The target is phosphoribosylanthranilate isomerase from Cohnella.

Target sequence: MTQNLFNTFIILASRLNQDLNITPLLYGSLGLELITNSQLNPQDIDVLIPEEFIQERWNDLFTLMTVLGYTLIDLREHEFLNDKIRVAFAKIEELNEFAGVDVELVKTLEHKGTEYKLLNLEQYHRVYKRSSIDGYRSIKKNNKDLEKINLIESQLRD

Starting minibinder: MKTANEMLDELEKIMTPEEFRKLEIIVKFYRMMGYTDEELREVLREVAEAVENGEVGELLKHMM

Here is the predicted structure of the unmutated complex.
């Protein structure tokens, strides 16, 4: 399951590289599974891309995704669906604003000529800790966030 | 029952553009970290209450 999902991401990333000159940042539980080497059973592909492709060049991204066989299912979240595989896009620039992660420090990896970015364990920790900050009494964190934070923290201590 | 997207549509009408921009960032990252629609609706109810009470600026600052 996860290998098939990663292969699907790589096919997408290859076309993003070639057609739009985008080096996508793989995020979400698929990226976390890769960096932790832990079974997280990811079901979806979450990708960060330059803001311009969410804004003024949205039609370029939409056209590419349509050519790849995806249908837009949520415009606000920039989600696409092909068969049972959901792909969601967000703005890579917001990573710094949300969690203080400097995109220029995020490592670029290569898989068979295809380039993508992947957060390291410290960077993932910052993002998950940001969402888990208890501060306003009425907002509660879910158990899935805590389990992932615990996994990350245990590996950082190793 | 309203979806998280329907609640966002309503909040956009009563929040400043800068406040709403911050909320969108938060929601996007929460979804990517695995928040379900129900969990997001709970967050958005808290945001709506903060808007009514004039406290949304402090809430968003704390969440970011």
């Amino acid at each position: 399951m996860t290998q098939n999902l990663f292969n699907t991401f790589i096919i997408l990333a290859s076309r993003l590289n070639q057609d739009l000159n985008i080096t996508p940042l793989l995020y979400g539980s698929l990226g976390l599974e890769l960096i932790t080497n832990s079974q997280l059973n990811p079901q979806d592909i979450d990708v960060l891309i330059p803001e311009e492709f969410i804004q003024e060049r949205w039609n370029d991204l939409f056209t590419l995704m349509t050519v790849l066989g995806y249908t837009l299912i949520d415009l606000r979240e920039h989600e696409f669906l092909n068969d049972k595989i959901r792909v969601a896009f967000a703005k890579i620039e917001e990573l710094n604003e949300f969690a203080g992660v400097d995109v220029e420090l995020v490592k670029t990896l290569e898989h068979k000529g295809t380039e993508y970015k992947l957060l390291n364990l410290e960077q993932y920790h910052r993002v998950y800790k940001r969402s888990s900050i208890d501060g306003y009494r009425s907002i509660k964190k879910n158990n899935k966030d805590l389990e992932k934070i615990n996994l990350i923290e245990s590996q950082l201590r190793d | 029952m309203k979806t998280a997207n329907e609640m966002l549509d309503e909040l956009e009408k009563i929040m400043t553009p800068e406040e709403f921009r911050k909320l969108e960032i938060i929601v996007k990252f929460y979804r990517m970290m695995g928040y379900t629609d129900e969990e997001l609706r709970e967050v958005l109810r808290e945001v709506a209450e903060a808007v009514e009470n004039g406290e949304v600026g402090e809430l968003l600052k704390h969440m970011m």

Every structure and effect described here is computed, and none has been measured.

What does Glu12Leu/Ile25Asn/His62Tyr do to the starting binder?

Prediction: A large loss, with no reliable binding pose. Originally, Glu12 in helix 1 forms a salt bridge with the target's Arg76, Ile25 in helix 2 rests against its Glu94, Glu97 and Phe98, and His62 in helix 4 meets its Gly135 and Tyr136. Leucine cannot keep the bridge and asparagine suits a greasy contact poorly, but no change is tested separately. The starting design remains the parent, the best so far and the basis of the next mutant.

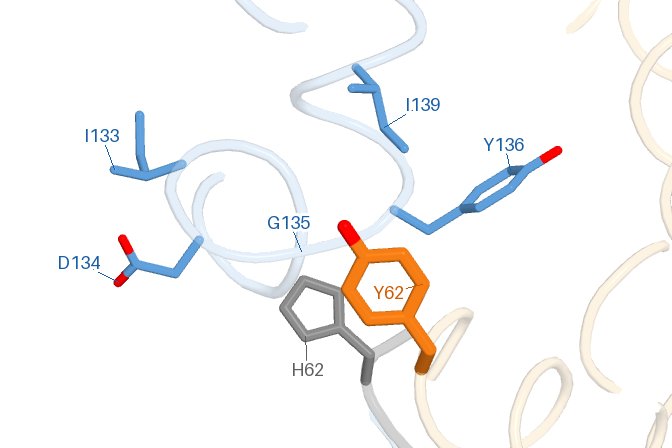
His62Tyr near target Gly135 and Tyr136, with the old side chain gray, the new one orange and target residues blue. Here and below, any dashes link polar atoms that lie close in one sampled model; the description keeps to bonds found in a majority of the models.

How does Glu24Asp, in helix 2, compare?

Prediction: The change is computed to be neutral, and the parent stays. Glu24 forms a salt bridge with the target's Arg76, which the shorter aspartate hardly reaches. That bridge appears dispensable, perhaps because the binder's Asp9 and Glu12 also pair with this arginine.

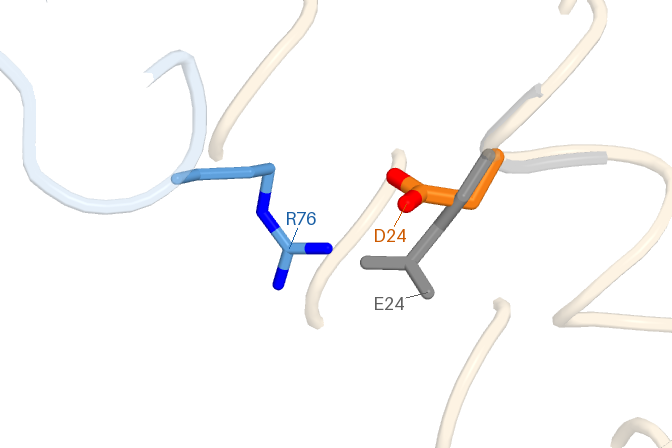
Glu24Asp beside target Arg76.

What about Lys22Gln/Lys28Phe/Phe29Trp, all in helix 2?

Prediction: The mutant is expected to hurt greatly, and its placement on the target is uncertain. Lys22 only grazes the target's Glu97, but Lys28 hydrogen-bonds to its His78 and the backbone of its Arg76 and Glu77. Phe29 nestles against target Glu94, Leu95 and Phe98. Phenylalanine cannot replace lysine's bonds, and tryptophan may crowd its site; either could account for the loss.

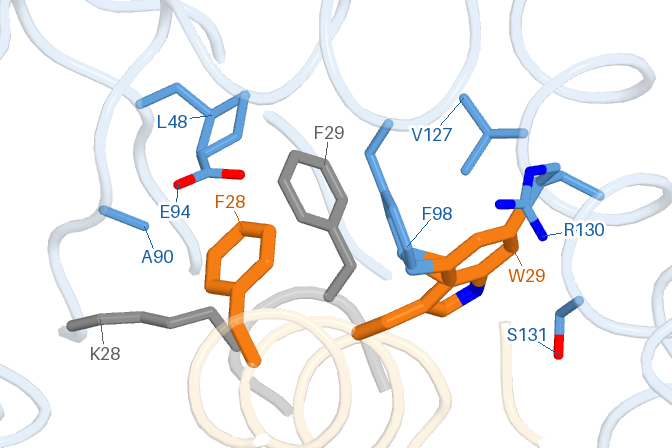
Lys28Phe/Phe29Trp with target Leu48, Ala90, Glu94 and Phe98.

What happens with Met33Gln, also in helix 2?

Prediction: A gain, making this the new parent. Met33 lies among the target's Tyr27, Phe98, Val127, Tyr128 and Ser131. Glutamine still touches both tyrosines and adds hydrogen bonds to Tyr27 and Ser131, while the binder's Phe29 picks up target Tyr27 and Leu48. The pocket looks hydrophobic, yet it contains hydroxyl groups, which an amide probably satisfies better than methionine can.

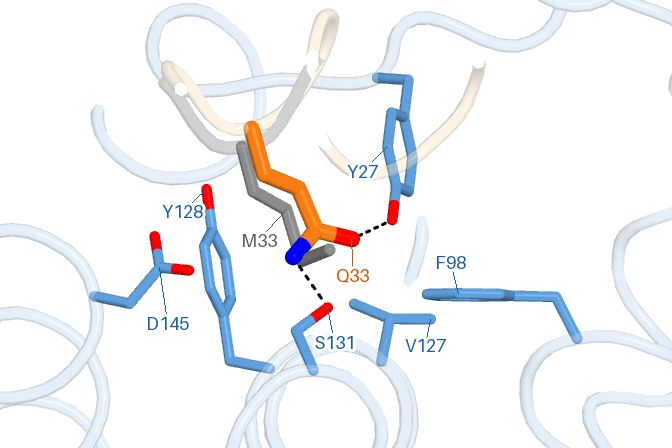
Met33Gln among target Tyr27, Phe98, Tyr128 and Ser131.

Where does Asn5His/Glu42Asp take the design?

Prediction: The pair is computed to be favorable, and both changes carry forward. In helix 1, Asn5 hydrogen-bonds to the target's Asp74; His5 bonds to its Glu77 instead, stays against its Arg76 and adds a backbone hydrogen bond there. Position 42, in helix 3, has no lasting target contact either way. Histidine is the more visible candidate, though the pair is never separated. The binder's Glu12 loses its salt bridge along the way.

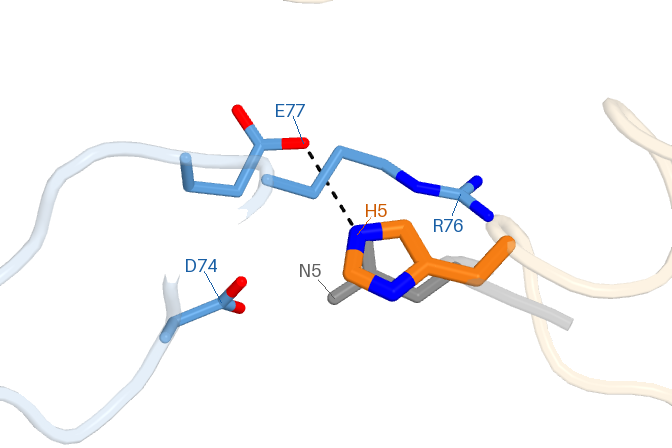
Asn5His with target Asp74, Arg76 and Glu77.

What follows from Arg21Asn/Arg31His in helix 2?

Prediction: This is expected to hurt, so the parent stands. Arg21 and Arg31 form salt bridges with the target's Glu97 and Glu77, respectively. Asn21 scarcely reaches its partner, and His31 keeps contact without the bridge. Long, positive side chains seem to suit these acidic residues.

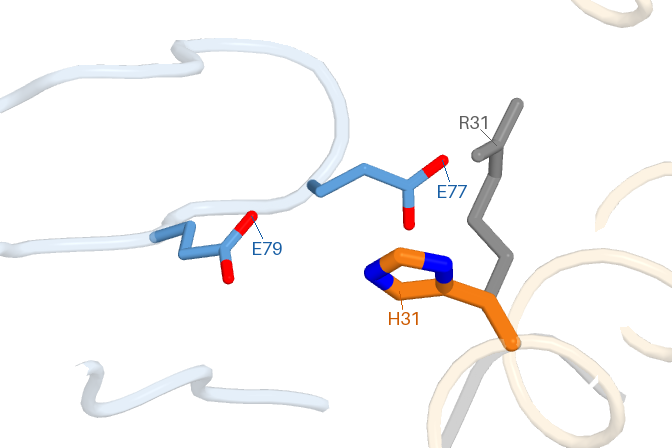
Arg31His near target Glu77 and Glu79.

How does Ile26Val/Met32Ile/Gln33Met fare in the same helix?

Prediction: The computed loss is large. Position 26 brushes the target's Phe98 before and after. Met32 reaches target Tyr27, Asp46, Leu48 and Ala90, whereas the shorter, branched isoleucine misses Leu48 and Ala90. Met33 gives up glutamine's hydrogen bonds. Poorer filling and lost polar pairing may both contribute.

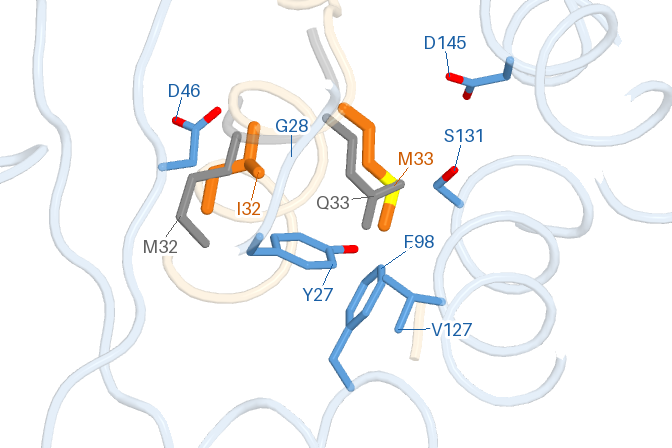
Gln33Met/Met32Ile with target Tyr27, Asp46, Phe98 and Ser131.

What is the effect of Leu44Gly, in helix 3?

Prediction: Essentially none, and it is not adopted. Neither residue makes steady contact with the target. Elsewhere, the binder's His5 switches from target Glu77 to Asp74, and Gln33 loses its bond to target Ser131, suggesting that these bonds can shift at little cost.

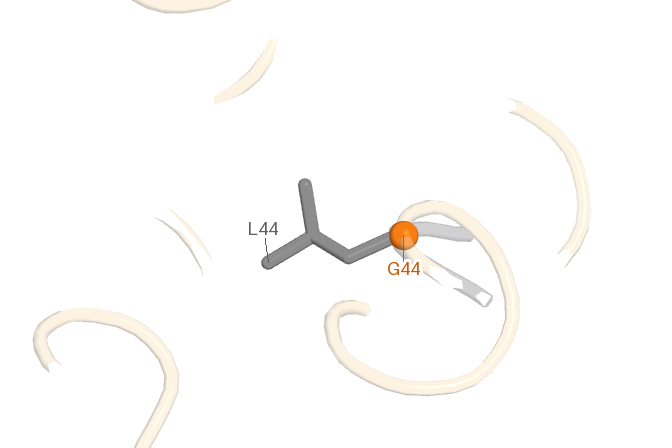
Leu44Gly, with no target residue close enough to be drawn.

What comes of Tyr35Phe/Glu39Asp/His62Gly?

Prediction: The combination is computed to be strongly unfavorable. Tyr35, in the loop after helix 2, hydrogen-bonds to the backbone of the target's Ser131; phenylalanine lacks the hydroxyl and leans on target Arg137 instead. Positions 39 and 62 touch the target only lightly throughout. The binder's His5 also loses its hydrogen bonds, so the cost cannot be assigned to the hydroxyl alone.

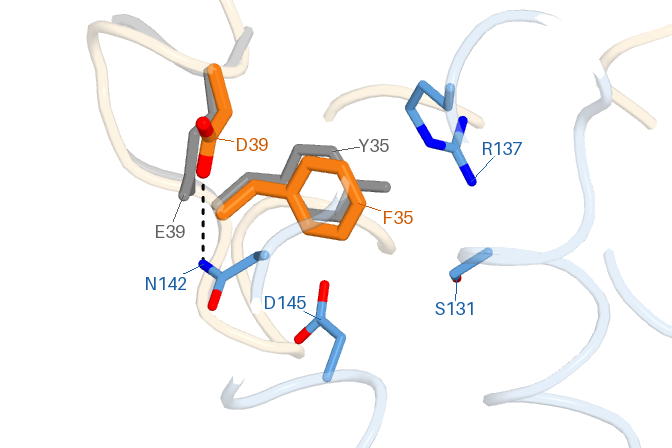
Tyr35Phe/Glu39Asp with target Ser131, Arg137 and Asn142.

And Ile25Leu/Glu46Gln?

Prediction: A large loss, leaving no dependable pose. Ile25 sits against the target's Glu94 and Phe98, while Glu46 in helix 3 has no stable contact. Leucine is similarly hydrophobic but branches differently, so shape may matter at position 25, although the glutamine cannot be ruled out.

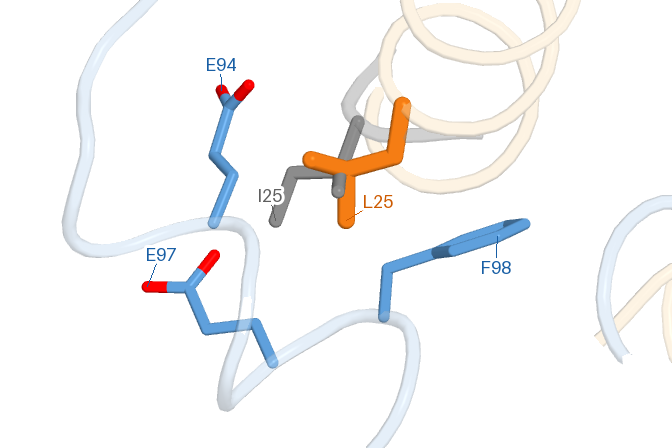
Ile25Leu beside target Glu94, Glu97 and Phe98.

How does the binder respond to Tyr35Leu/Glu46Lys/Met64Arg?

Prediction: The changes are expected to hurt. Leu35 trades the hydrogen bond to the target's Ser131 backbone for contact with its Tyr136, and Lys46 only skims the surface. The terminal Met64 lies against target Glu97 and makes a backbone hydrogen bond with target Arg130. Arg64 loses that bond and hardly meets Glu97, so opposite charges do not guarantee a salt bridge.

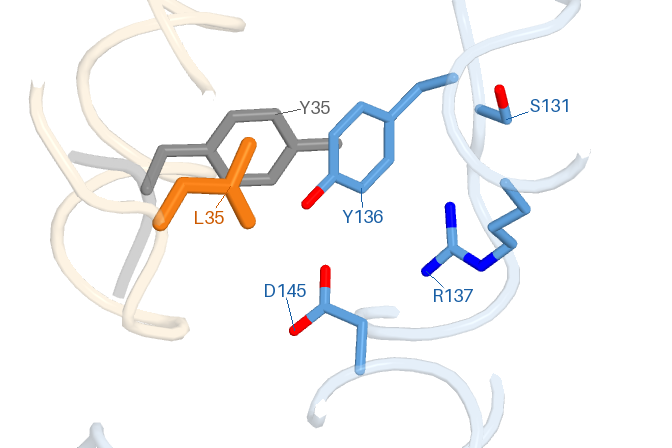
Tyr35Leu with target Ser131, Tyr136 and Arg137.

What does Val43Ser/Glu46Pro/Met63Phe bring?

Prediction: A loss. Ser43 gains a hydrogen bond to the target's Asp134. Phe63, replacing a loosely engaged methionine in helix 4, contacts that aspartate and makes a backbone bond with target Arg130, but the binder's Met64 loses its contacts. Pro46, like the glutamate before it, has no steady partner and may disturb helix 3, since proline lacks the backbone NH that helices use.

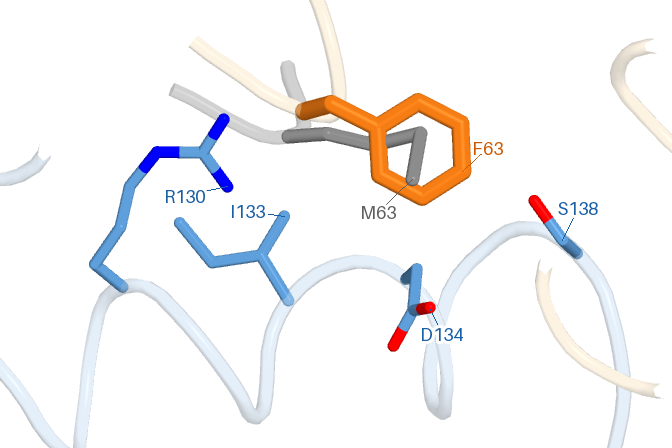
Met63Phe with target Arg130, Ile133 and Asp134.

What if the mutant is Asp9His/Met64Glu?

Prediction: It is computed to be unfavorable. Asp9 in helix 1 forms a salt bridge with the target's Arg76, while His9 finds no lasting partner. Glu64 gives up methionine's contacts and only grazes target Glu97. A missing bridge and a nearby like charge are both plausible costs.

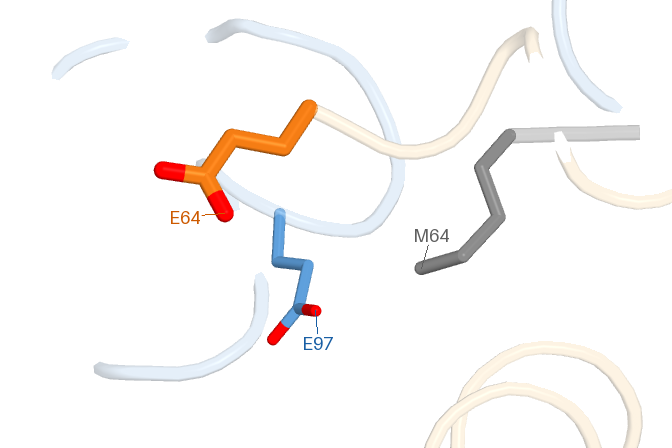
Met64Glu near target Glu97, with the old binder laid onto the new pose.

How does Tyr30Phe/Glu39Gln/Met64Leu turn out?

Prediction: It is expected to hurt substantially. Tyr30 in helix 2 contacts the target's Phe98 and Ser131, and phenylalanine keeps only Ser131. Gln39 loses a faint contact with target Asn142. Leu64 moves from target Glu97 to Phe98 while keeping its backbone bond, and the binder's His5 swaps hydrogen-bond partners. These modest shifts do not readily explain so large a loss.

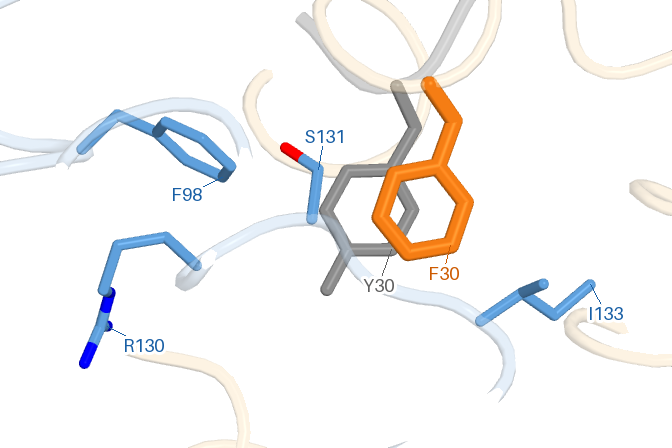
Tyr30Phe with target Phe98, Arg130 and Ser131.

What results from Glu12Arg/Leu59Thr/His62Arg?

Prediction: A gain, and this mutant becomes the parent. Position 12 in helix 1 and position 59 in helix 4 have no steady target contact before or after. His62 brushes the target's Arg130 and Asp134, and Arg62 just as lightly meets its Arg130, Ser132 and Ile133. The binder's His5 settles against target Glu77, while Tyr35 loses its bond to the target's Ser131 backbone. The contacts offer no clear reason for the gain.

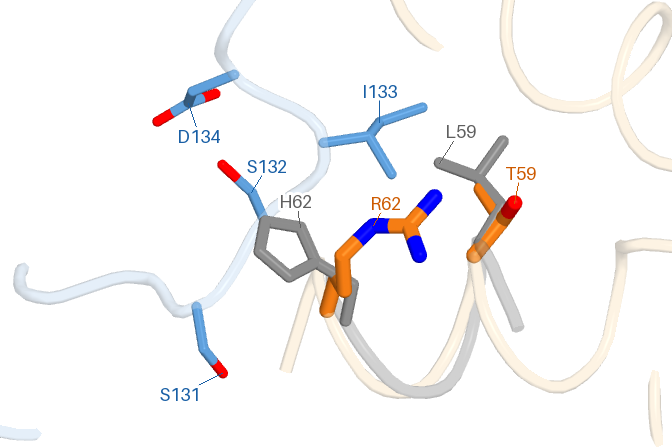
His62Arg/Leu59Thr near target Ser131, Ser132, Ile133 and Asp134.

What does Gln33Met do alone in this parent?

Prediction: The change is computed to be unfavorable. Gln33 hydrogen-bonds to the target's Tyr27 and contacts its Phe98 and Tyr128. Methionine spreads further, to target Val127 and Ser131, but forfeits the bond. Together with the earlier Met33Gln, this suggests that polar pairing here is worth more than broader packing.

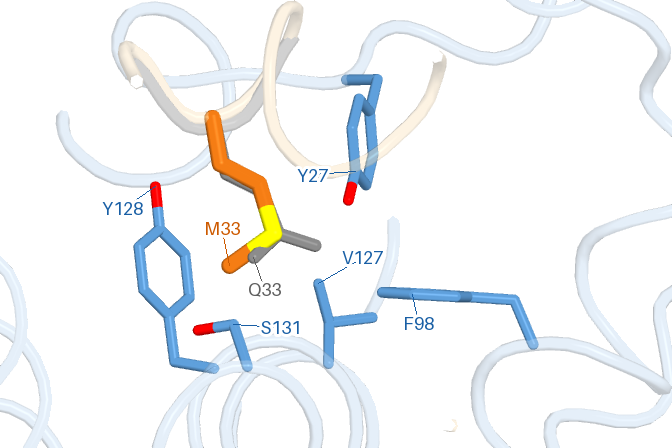
Gln33Met among target Tyr27, Phe98, Val127, Tyr128 and Ser131.

Where does Lys28Arg/Gln33His/Glu46Lys land?

Prediction: At a large loss, without a trustworthy pose. Lys28 forms a salt bridge with the target's Glu77 and hydrogen-bonds to its His78 and the backbone of its Glu77 and Phe89. Arginine keeps the charge but may not fit that arrangement, and a rigid histidine may miss Gln33's bond to target Tyr27. Glu46 is only marginally engaged. Their separate effects are unknown.

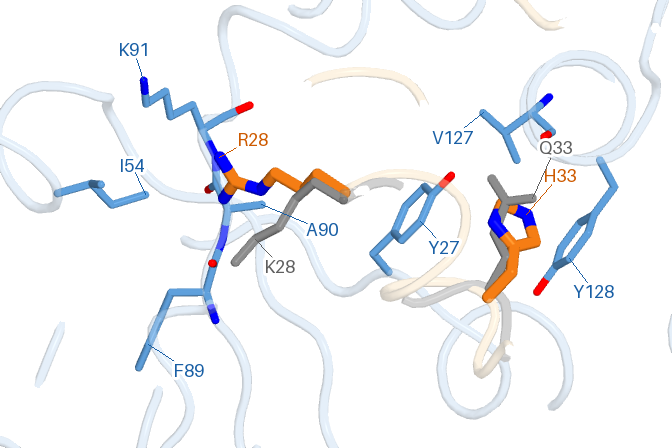
Gln33His/Lys28Arg with target Tyr27, Phe89 and Tyr128, the mutant laid onto the earlier design's pose.

What about Met64Asn, at the end of the chain?

Prediction: This single change is expected to hurt severely, and the pose becomes uncertain. In this parent, Met64 makes only glancing contact with the target's Glu97, Phe98 and Ser131, too little to explain the size of the effect.

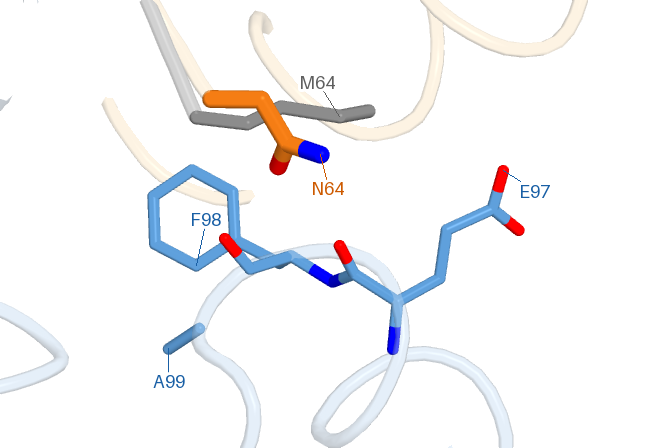
Met64Asn near target Glu97, Phe98 and Ala99, the mutant laid onto the earlier design's pose.

The best design overall carries Asn5His/Glu12Arg/Met33Gln/Glu42Asp/Leu59Thr/His62Arg, a large predicted gain over the start, with a confidently modelled interface.

Final minibinder: MKTAHEMLDELRKIMTPEEFRKLEIIVKFYRMQGYTDEELRDVLREVAEAVENGEVGETLKRMM

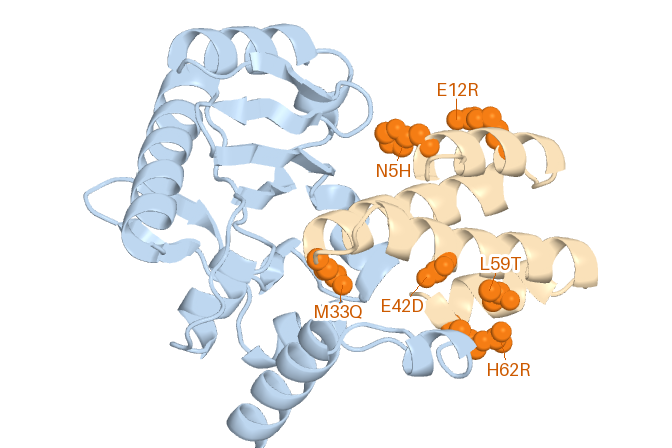
The final complex, with the target pale blue, the binder pale orange and side chains that differ from the start as orange spheres.

The predictions favor an interface carried by helix 2. Its hydrophobic center has a branched Ile25 and aromatic Phe29 and Tyr30 around the target's Phe98, with a long, flexible Met32 reaching the target's Leu48 and Ala90. The clearest preference is for glutamine over methionine at position 33, where the amide can hydrogen-bond to target Tyr27.

Around that center, the predictions favor complementary charge: the binder's Arg21 for target Glu97, Lys28 and Arg31 for target Glu77, and Asp9 for target Arg76. The binder's His5 adds a hydrogen bond to target Glu77, and its Tyr35 ends up bonded to target Lys141. Most of these preferences are inferred from mutants with several changes.

The computed losses argue against removing those charges, reshaping positions 25, 28, 29 and 32 even conservatively, dropping the hydroxyls of Tyr30 and Tyr35, or replacing Met64, however slight its contacts look. Glu24Asp and Leu44Gly appear tolerated, but bring no predicted gain.